The starting design is a 73-residue minibinder that rests its second and third helices against an IPExxxVDY family protein from Candidatus Ornithobacterium hominis. No experimental measurements are used here; all structures and binding effects are computational predictions.

Target sequence: MSILLLDEIEEDEFLYYGIKFKTYPEYKLIYKINQALNFSFCREEDLDVRSNQEIFCYSVYTMNISFEEMKVYLIKNKSHNKKIYIENSLFSHINTSNFLFQRFKNFNYILKLDINLTQPHQIPLSLQSAGLAITVQEIDLLENEKKRLVL

Starting binder: NAKEEAEKALKRLEKVFKKAGKDPDKNINLIFRVLPPSEDIKDEKEKEAAYKERKEVYEDIAKDAEEKLKKRQ

Co-folded model of the target and the binder:
Amino acid sequence: MSILLLDEIEEDEFLYYGIKFKTYPEYKLIYKINQALNFSFCREEDLDVRSNQEIFCYSVYTMNISFEEMKVYLIKNKSHNKKIYIENSLFSHINTSNFLFQRFKNFNYILKLDINLTQPHQIPLSLQSAGLAITVQEIDLLENEKKRLVL
Amino acid sequence: NAKEEAEKALKRLEKVFKKAGKDPDKNINLIFRVLPPSEDIKDEKEKEAAYKERKEVYEDIAKDAEEKLKKRQ
């Protein structure tokens, strides 16, 4: 008789960093990162987070690391500005934005990378040494926060 | 129209990359990679807004590259 593992034990296979970049338009920041470091971040479909009556969309950039075929994610921590229409109300056309991670609102981007990369800490160090990042700090996400970053 | 204006700005950017001694195709592809996906825009107002945004991106990057080129001298 064999014992089957009924649940896959979810272990933390990722490192997460909060990064405060210098203020640039989003496209210019990512273009500068790719050019300065020979990175290949590419814009993907937005990360959508549903909250009650609203959907908040966050920009996602990914790159593949050569030879390792593992993705690195750079995710904007502040949602796009969105007009929220409240039906038959005095507060029509309220514009709001939200943070993907309120605990980390002092960072404008979140970096997610696979812990099994050859030198995983070198990526955030490179971002800092290129002079584009003001602050780079490893962060610990709660389990419910990590679930937002699936995909 | 907005498409023609974006194409003009892209051609200007291409010339600036050539003057800077950079491969224009490689650098233009780096810009395309960081722009939002827009191939399936069917609404004409959204399509026009997307071309206006692209024009602004191309002009901004061209200005930065021209400024760097002047400083090299």

Most contacts fall on one target helix. From the binder's second helix, Asn27 hydrogen-bonds to target Tyr31 and Gln35, Leu30 and Ile31 lie against that same tyrosine, and Val34 meets target Tyr27 and Ile30. Binder Arg33 reaches a neighbouring target loop, touching Cys42 and pairing backbones with Arg43. On the binder's third helix, Val57, Asp60 and Ile61 contact target Tyr27, Asp60 and Asp64 form salt bridges with target Lys28, and Lys68 sits near the like charge of target Lys32.

Each step mutates the binder and compares it with the baseline, the best design up to that point.

## Step 1: Val34Ala

When Val34Ala is introduced into the starting design, predicted binding improves greatly, making this the new baseline. Alanine retains valine's contacts with target Tyr27 and Ile30. Binder Leu30 now reaches target Asn34 and binder Pro36 reaches target Arg43, although binder Asn27 loses its hydrogen bond to target Gln35. The smaller side chain probably lets the second helix settle more snugly.

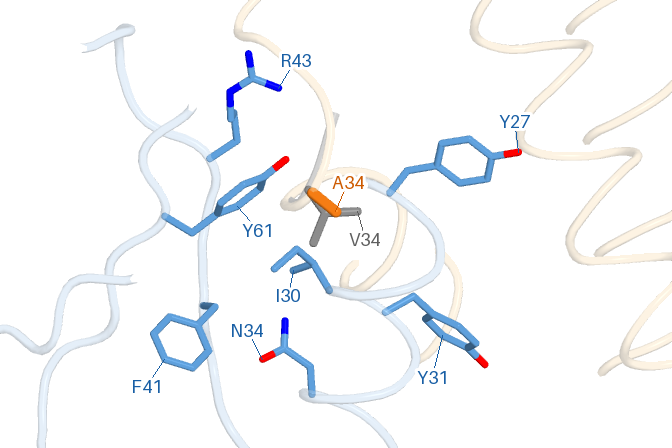
Val34Ala (old side chain gray, new orange) is shown among target residues in blue, including Tyr27, Ile30 and Tyr31. Each close-up shows one of several predicted models, with close polar atoms joined by dashes; a bond that most other predictions lack is treated as absent in the text.

## Step 2: Lys22Met and Lys68Glu

Lys22Met with Lys68Glu is expected to strengthen the complex, and both are carried forward. Binder loop position 22 only grazes target Tyr31 and Gln35 with either residue, and position 68 has no lasting contact in the baseline or the variant. Binder Asn27 regains its bond to target Gln35. Shedding positive charge near a lysine-bearing target helix may help, but the contacts explain little.

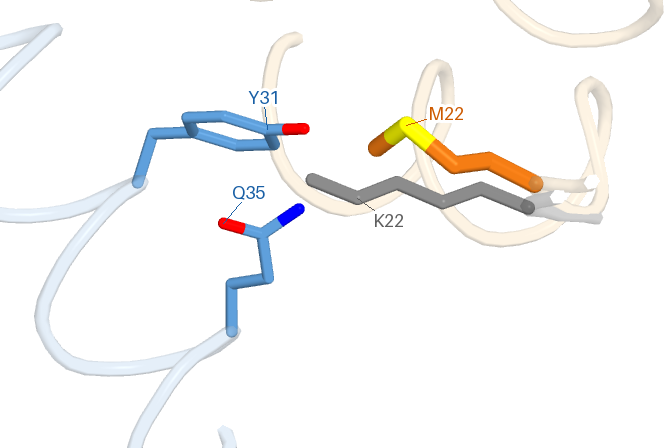
Lys22Met is shown beside target Tyr31 and Gln35.

## Step 3: Val57Leu and Asp64Trp

Against the baseline, Val57Leu with Asp64Trp is computed to be far worse and is discarded. Binder position 57 still touches target Tyr27, while Trp64 trades a salt bridge with target Lys28 for contact with target Tyr31 and Lys32. Binder Asp60 also loses its bridge, and binder Asn27 its bond to target Gln35. The added bulk apparently cannot make up for these polar losses.

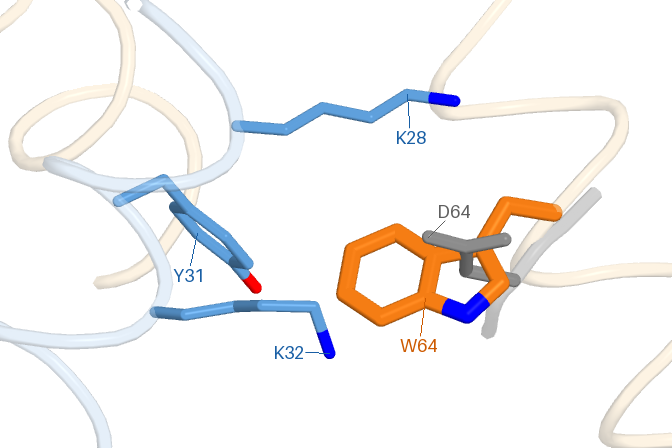
Asp64Trp is shown with target Lys28, Tyr31 and Lys32.

## Step 4: Ala34Val and Leu35Tyr

When Ala34Val and Leu35Tyr enter the baseline, predicted binding weakens sharply, and neither is kept. The binder shifts, position 34 leaves target Tyr27 and Ile30, and both new side chains merely brush target Arg43. New salt bridges form elsewhere, but binder Asn27 loses both hydrogen bonds. This fits the preference for alanine in step 1, though the loop tyrosine may also contribute.

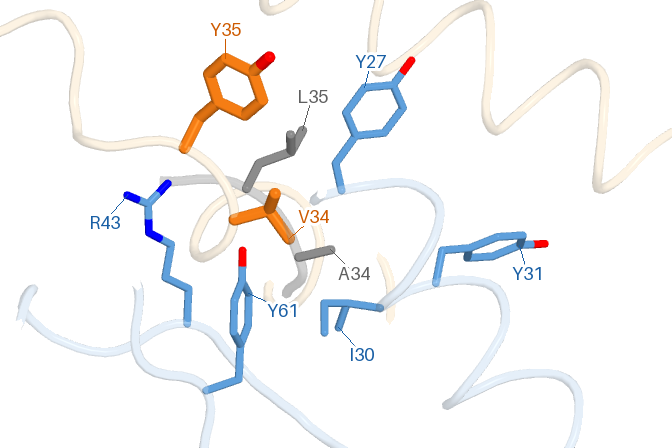
Ala34Val and Leu35Tyr are shown near target Tyr27, Ile30 and Arg43.

## Step 5: Asn27Ile and Asp64Trp

Asn27Ile with Asp64Trp is expected to weaken the complex severely, so the baseline stands. The variant cannot be placed reliably on the target. Isoleucine cannot supply asparagine's hydrogen bonds to target Tyr31 and Gln35, nor tryptophan the salt bridge to target Lys28, so two polar anchors are presumably lost at once.

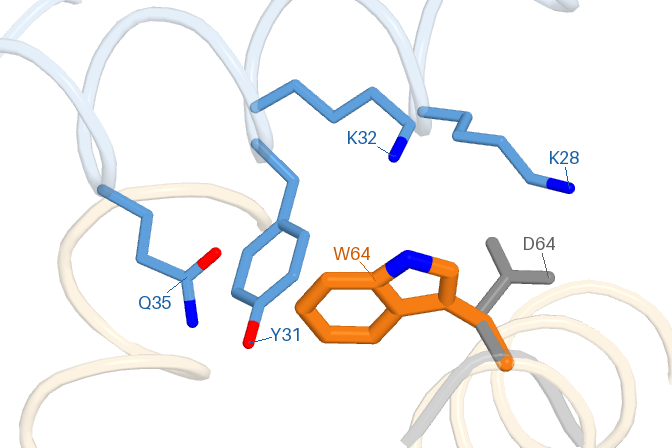
Asp64Trp is shown near target Lys28, Tyr31 and Lys32, with the variant laid onto the earlier pose.

## Step 6: Asn27Ser and Glu46Arg

The variant carrying Asn27Ser and Glu46Arg is predicted to fall far below the baseline and is set aside. Serine bonds to target Gln35 but not Tyr31, and binder Leu30 slides off the target helix toward the Cys42 loop as the pose shifts. Binder position 46 makes no stable contact either way, so the likelier cause is that serine is too short to bridge both partners.

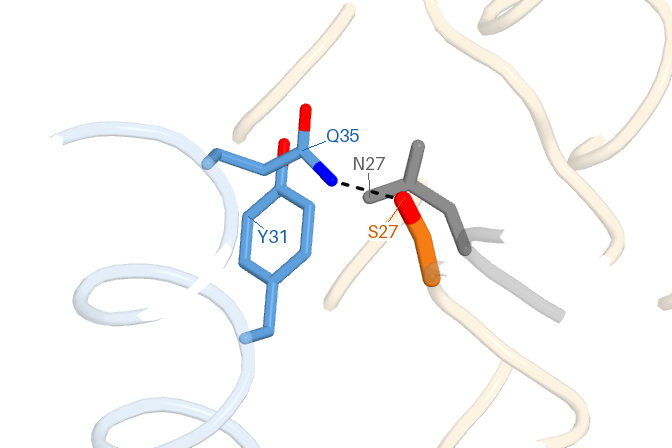
Asn27Ser is shown with target Tyr31 and Gln35, with the old binder laid onto the new pose.

## Step 7: Asn27Gln and Leu30Glu

When Asn27Gln and Leu30Glu are introduced, modelled binding is much weaker, and both are dropped. Glutamine bonds only to target Tyr31. Binder Leu30 had lain across target Tyr31, Asn34 and Gln35, whereas glutamate touches just the tyrosine. Binder Arg33 also loses its contacts with target Ser40. An overlong amide and a charge in a packing position are both plausible causes.

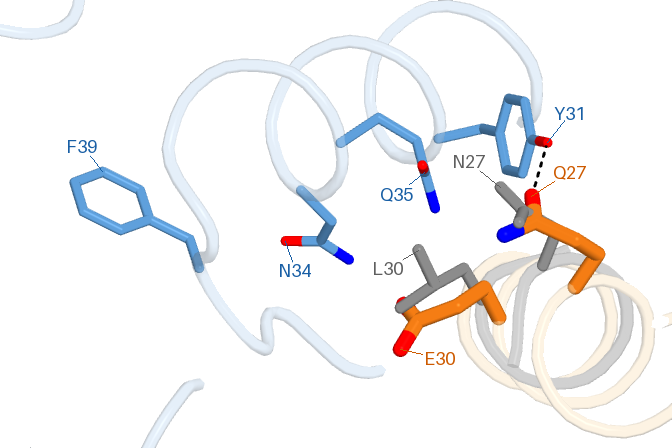
Asn27Gln and Leu30Glu are shown with target Tyr31, Asn34, Gln35 and Phe39.

## Step 8: Phe17Leu and Arg33His

Phe17Leu with Arg33His is expected to loosen the complex greatly and is not retained. Position 17, on the binder's first helix, scarcely reaches target Tyr31 before or after. Binder Arg33 had contacted target Ser40 and Cys42 and paired backbones with target Arg43, which histidine only skims. The ring may fit this loop poorly, although losing phenylalanine could also disturb the binder's fold.

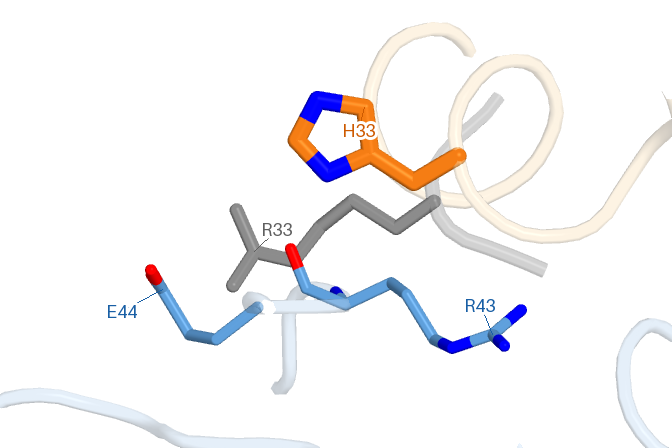
Arg33His is shown near target Arg43 and Glu44, with the old binder laid onto the new pose.

## Step 9: Ala50Phe and Glu53Phe

Compared with the baseline, Ala50Phe with Glu53Phe is predicted to bind better, and the variant replaces it. Neither third-helix position previously held a consistent contact. Now binder Phe50 rests on target Tyr85, binder Phe53 spans target Tyr27, Ile84 and Tyr85, and binder Pro36 meets target Ile84. The rings probably help by burying an unused hydrophobic patch, though their contributions cannot be separated.

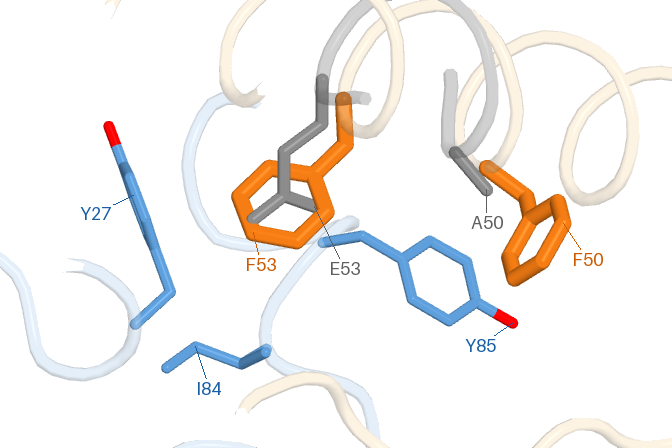
Ala50Phe and Glu53Phe are shown with target Tyr27, Ile84 and Tyr85.

## Step 10: Lys26Arg and Glu39Asp

When Lys26Arg and Glu39Asp are introduced, predicted binding is essentially unchanged, and so the baseline stays. Arginine, on the binder's second helix, hydrogen-bonds to target Asn38, which lysine hardly reached. Binder loop position 39 remains without a steady partner, and binder Phe53 loses target Ile84. A bond at the rim may gain little because water competes for it.

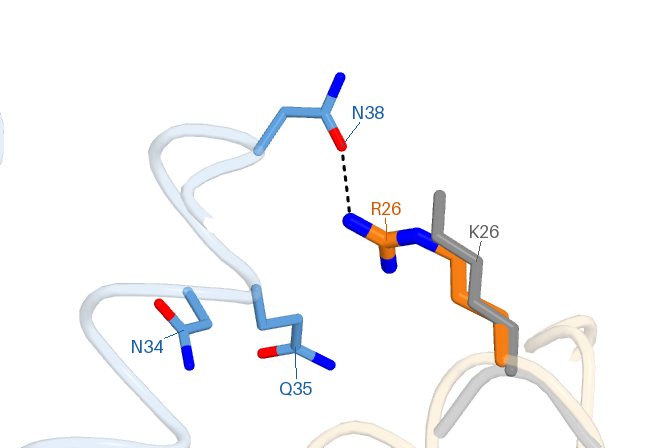
Lys26Arg is shown with target Asn34, Gln35 and Asn38.

## Step 11: Arg33Leu and Glu46Arg

Arg33Leu with Glu46Arg is expected to leave the complex about as strong as before and is not adopted. Leucine gives up the hydrogen bond to the backbone of target Ser40, but preserves the packing on target Ser40 and Cys42 and the backbone pairing with target Arg43. Binder Glu46, which in this baseline contacts target Lys83 and Ile86, loses both as arginine, and packing on target Ile84 and Tyr85 thins. These contacts seem dispensable, unless leucine offsets their loss.

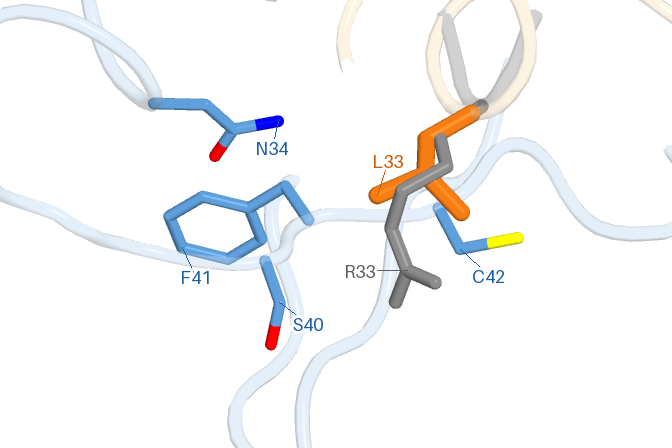
Arg33Leu is shown with target Asn34, Ser40, Phe41 and Cys42.

## Step 12: Ile61Trp

Relative to the baseline, Ile61Trp is computed to be far worse and is rejected. Isoleucine on the binder's third helix fits against target Tyr27 and Tyr31, whereas the tryptophan variant has no dependable binding pose. This lone mutation suggests that the space beside the two tyrosines cannot take an indole ring.

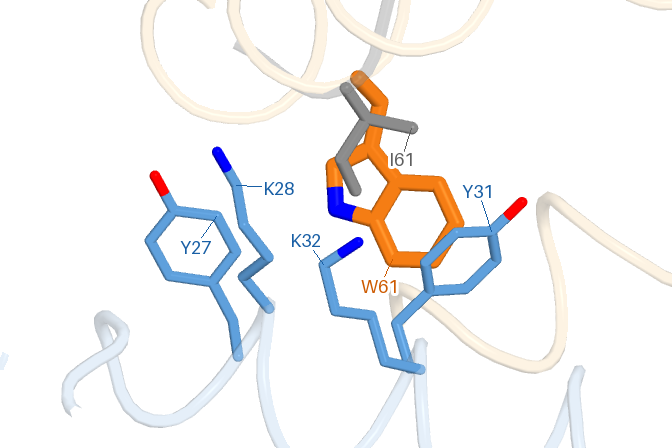
Ile61Trp is shown near target Tyr27, Lys28, Tyr31 and Lys32, with the variant laid onto the earlier pose.

## Step 13: Ala34Trp and Val57Leu

When Ala34Trp and Val57Leu are introduced, predicted binding drops steeply, and the baseline is retained. Binder position 57 stays on target Tyr27, but tryptophan abandons alanine's site for target Arg43, Glu44 and Glu45. Despite new hydrogen bonds there, the shifted binder loses the contacts of its Asn27 and Leu30 with target Tyr31. Crowding at position 34 is again plausible, though Val57Leu is never tested alone.

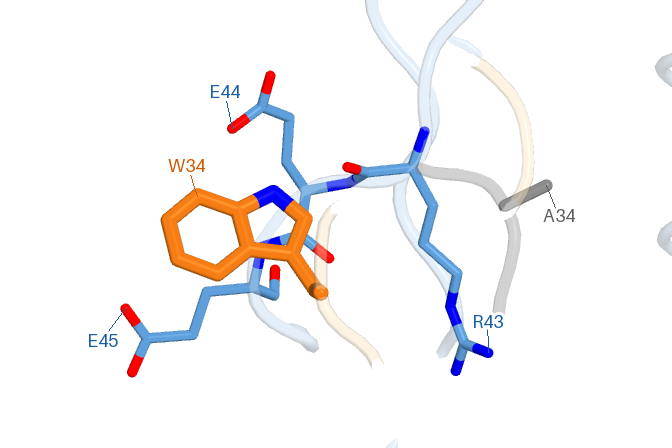
Ala34Trp is shown with target Arg43, Glu44 and Glu45, with the old binder laid onto the new pose.

## Step 14: Leu35Gln and Pro36Tyr

Leu35Gln with Pro36Tyr is expected to weaken the complex greatly, and neither is carried forward. In this binder loop, glutamine loses the contact that leucine now makes with target Tyr27, and tyrosine meets target Tyr85 where proline met target Ile84. Binder Asn27 also lets go of target Gln35. Leucine's nonpolar surface and proline's rigidity may both help seat the loop.

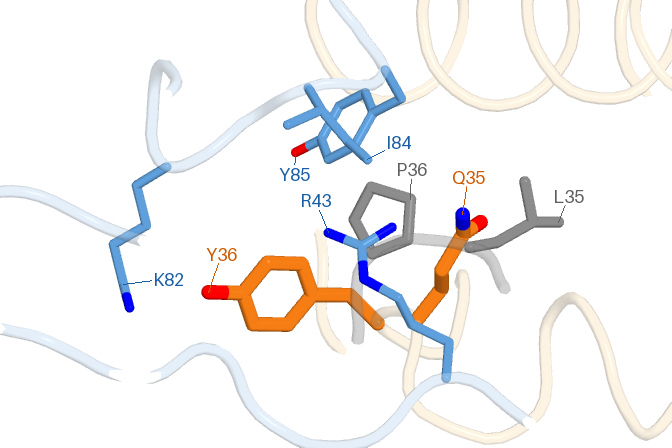
Leu35Gln and Pro36Tyr are shown near target Arg43, Ile84 and Tyr85, with the old binder laid onto the new pose.

## Step 15: Arg33Lys and Val57Pro

Set against the baseline, Arg33Lys with Val57Pro is predicted to be worse and is passed over. Lysine keeps the contacts with target Cys42 and Arg43 but loses target Ser40. Proline still touches target Tyr27, yet may distort the binder's third helix. Contacts with target Gln35, Lys83 and Ile84 also disappear, and either mutation could be responsible.

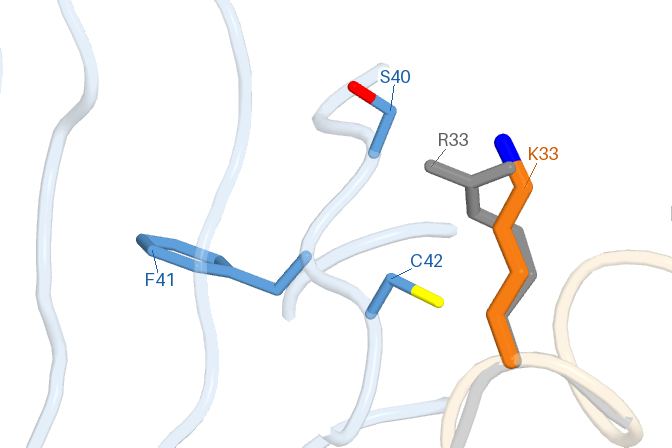
Arg33Lys is shown with target Ser40, Phe41 and Cys42.

## Step 16: Pro36Gln and Glu46Phe

When Pro36Gln and Glu46Phe are introduced, modelled binding is far weaker, and both are discarded. Glutamine loses proline's contact with target Ile84, and phenylalanine leaves target Lys83 and Ile86 to brush target Leu90. The pose shifts, pulling binder Phe50 and Phe53 off target Tyr85. Since Glu46 could be replaced in step 11, suspicion falls on losing the proline or adding the ring.

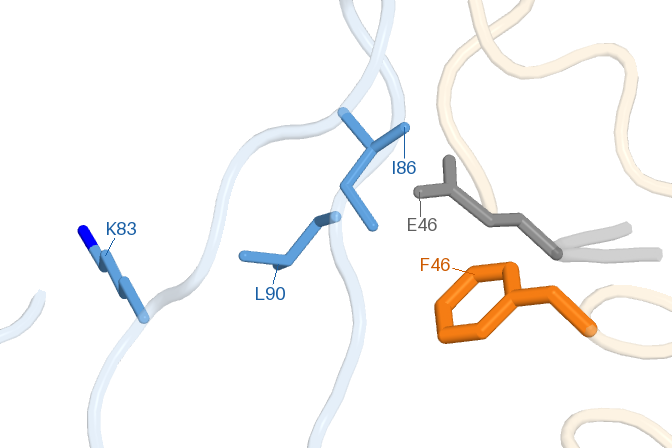
Glu46Phe is shown near target Lys83, Ile86 and Leu90.

## Step 17: Phe50Ile and Val57Gly

Phe50Ile with Val57Gly is expected to weaken the complex drastically, leaving the baseline in place. No trustworthy pose emerges. The mutations remove the ring that lay on target Tyr85 and the side chain that lay on target Tyr27, and glycine may also destabilize the binder's third helix.

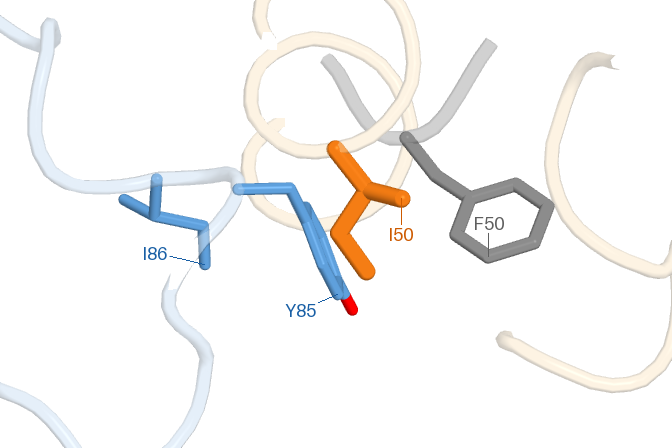
Phe50Ile is shown near target Tyr85 and Ile86, with the variant laid onto the earlier pose.

## The resulting design

The best design overall comes from step 9 and carries Lys22Met, Val34Ala, Ala50Phe, Glu53Phe and Lys68Glu. Its interface is modelled with confidence, and it is predicted to bind far better than the starting design.

Final binder: NAKEEAEKALKRLEKVFKKAGMDPDKNINLIFRALPPSEDIKDEKEKEAFYKFRKEVYEDIAKDAEEELKKRQ

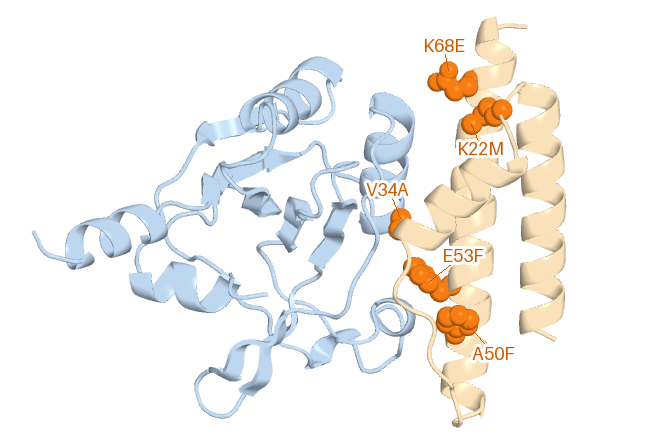
The final complex is shown with the target in pale blue, the binder in pale orange and the side chains that differ from the start as orange spheres.

The predictions favor a binder that fits closely around target Tyr27 and Tyr31. That means a small alanine at binder position 34, the clearest single gain, and aliphatic side chains at positions 30, 31, 35, 57 and 61. Aromatic rings at binder positions 50 and 53 extend this surface onto target Ile84 and Tyr85, with binder Pro36 alongside.

Around this core, the models favor asparagine at binder position 27 to bridge target Tyr31 and Gln35, and acidic residues at binder positions 60 and 64 facing target Lys28. Binder position 33 appears to accept arginine or leucine, both of which lie along target Ser40 and Cys42 and preserve the backbone pairing with target Arg43.

The predictions argue against bulk at binder positions 34 and 61. Less certainly, because these mutations came in pairs, they also disfavor replacing Asn27 or Pro36, a charge at 30, tryptophan at 64, and proline or glycine at 57. New contacts are not expected to help when they come at the cost of the binder's seat on the two central tyrosines.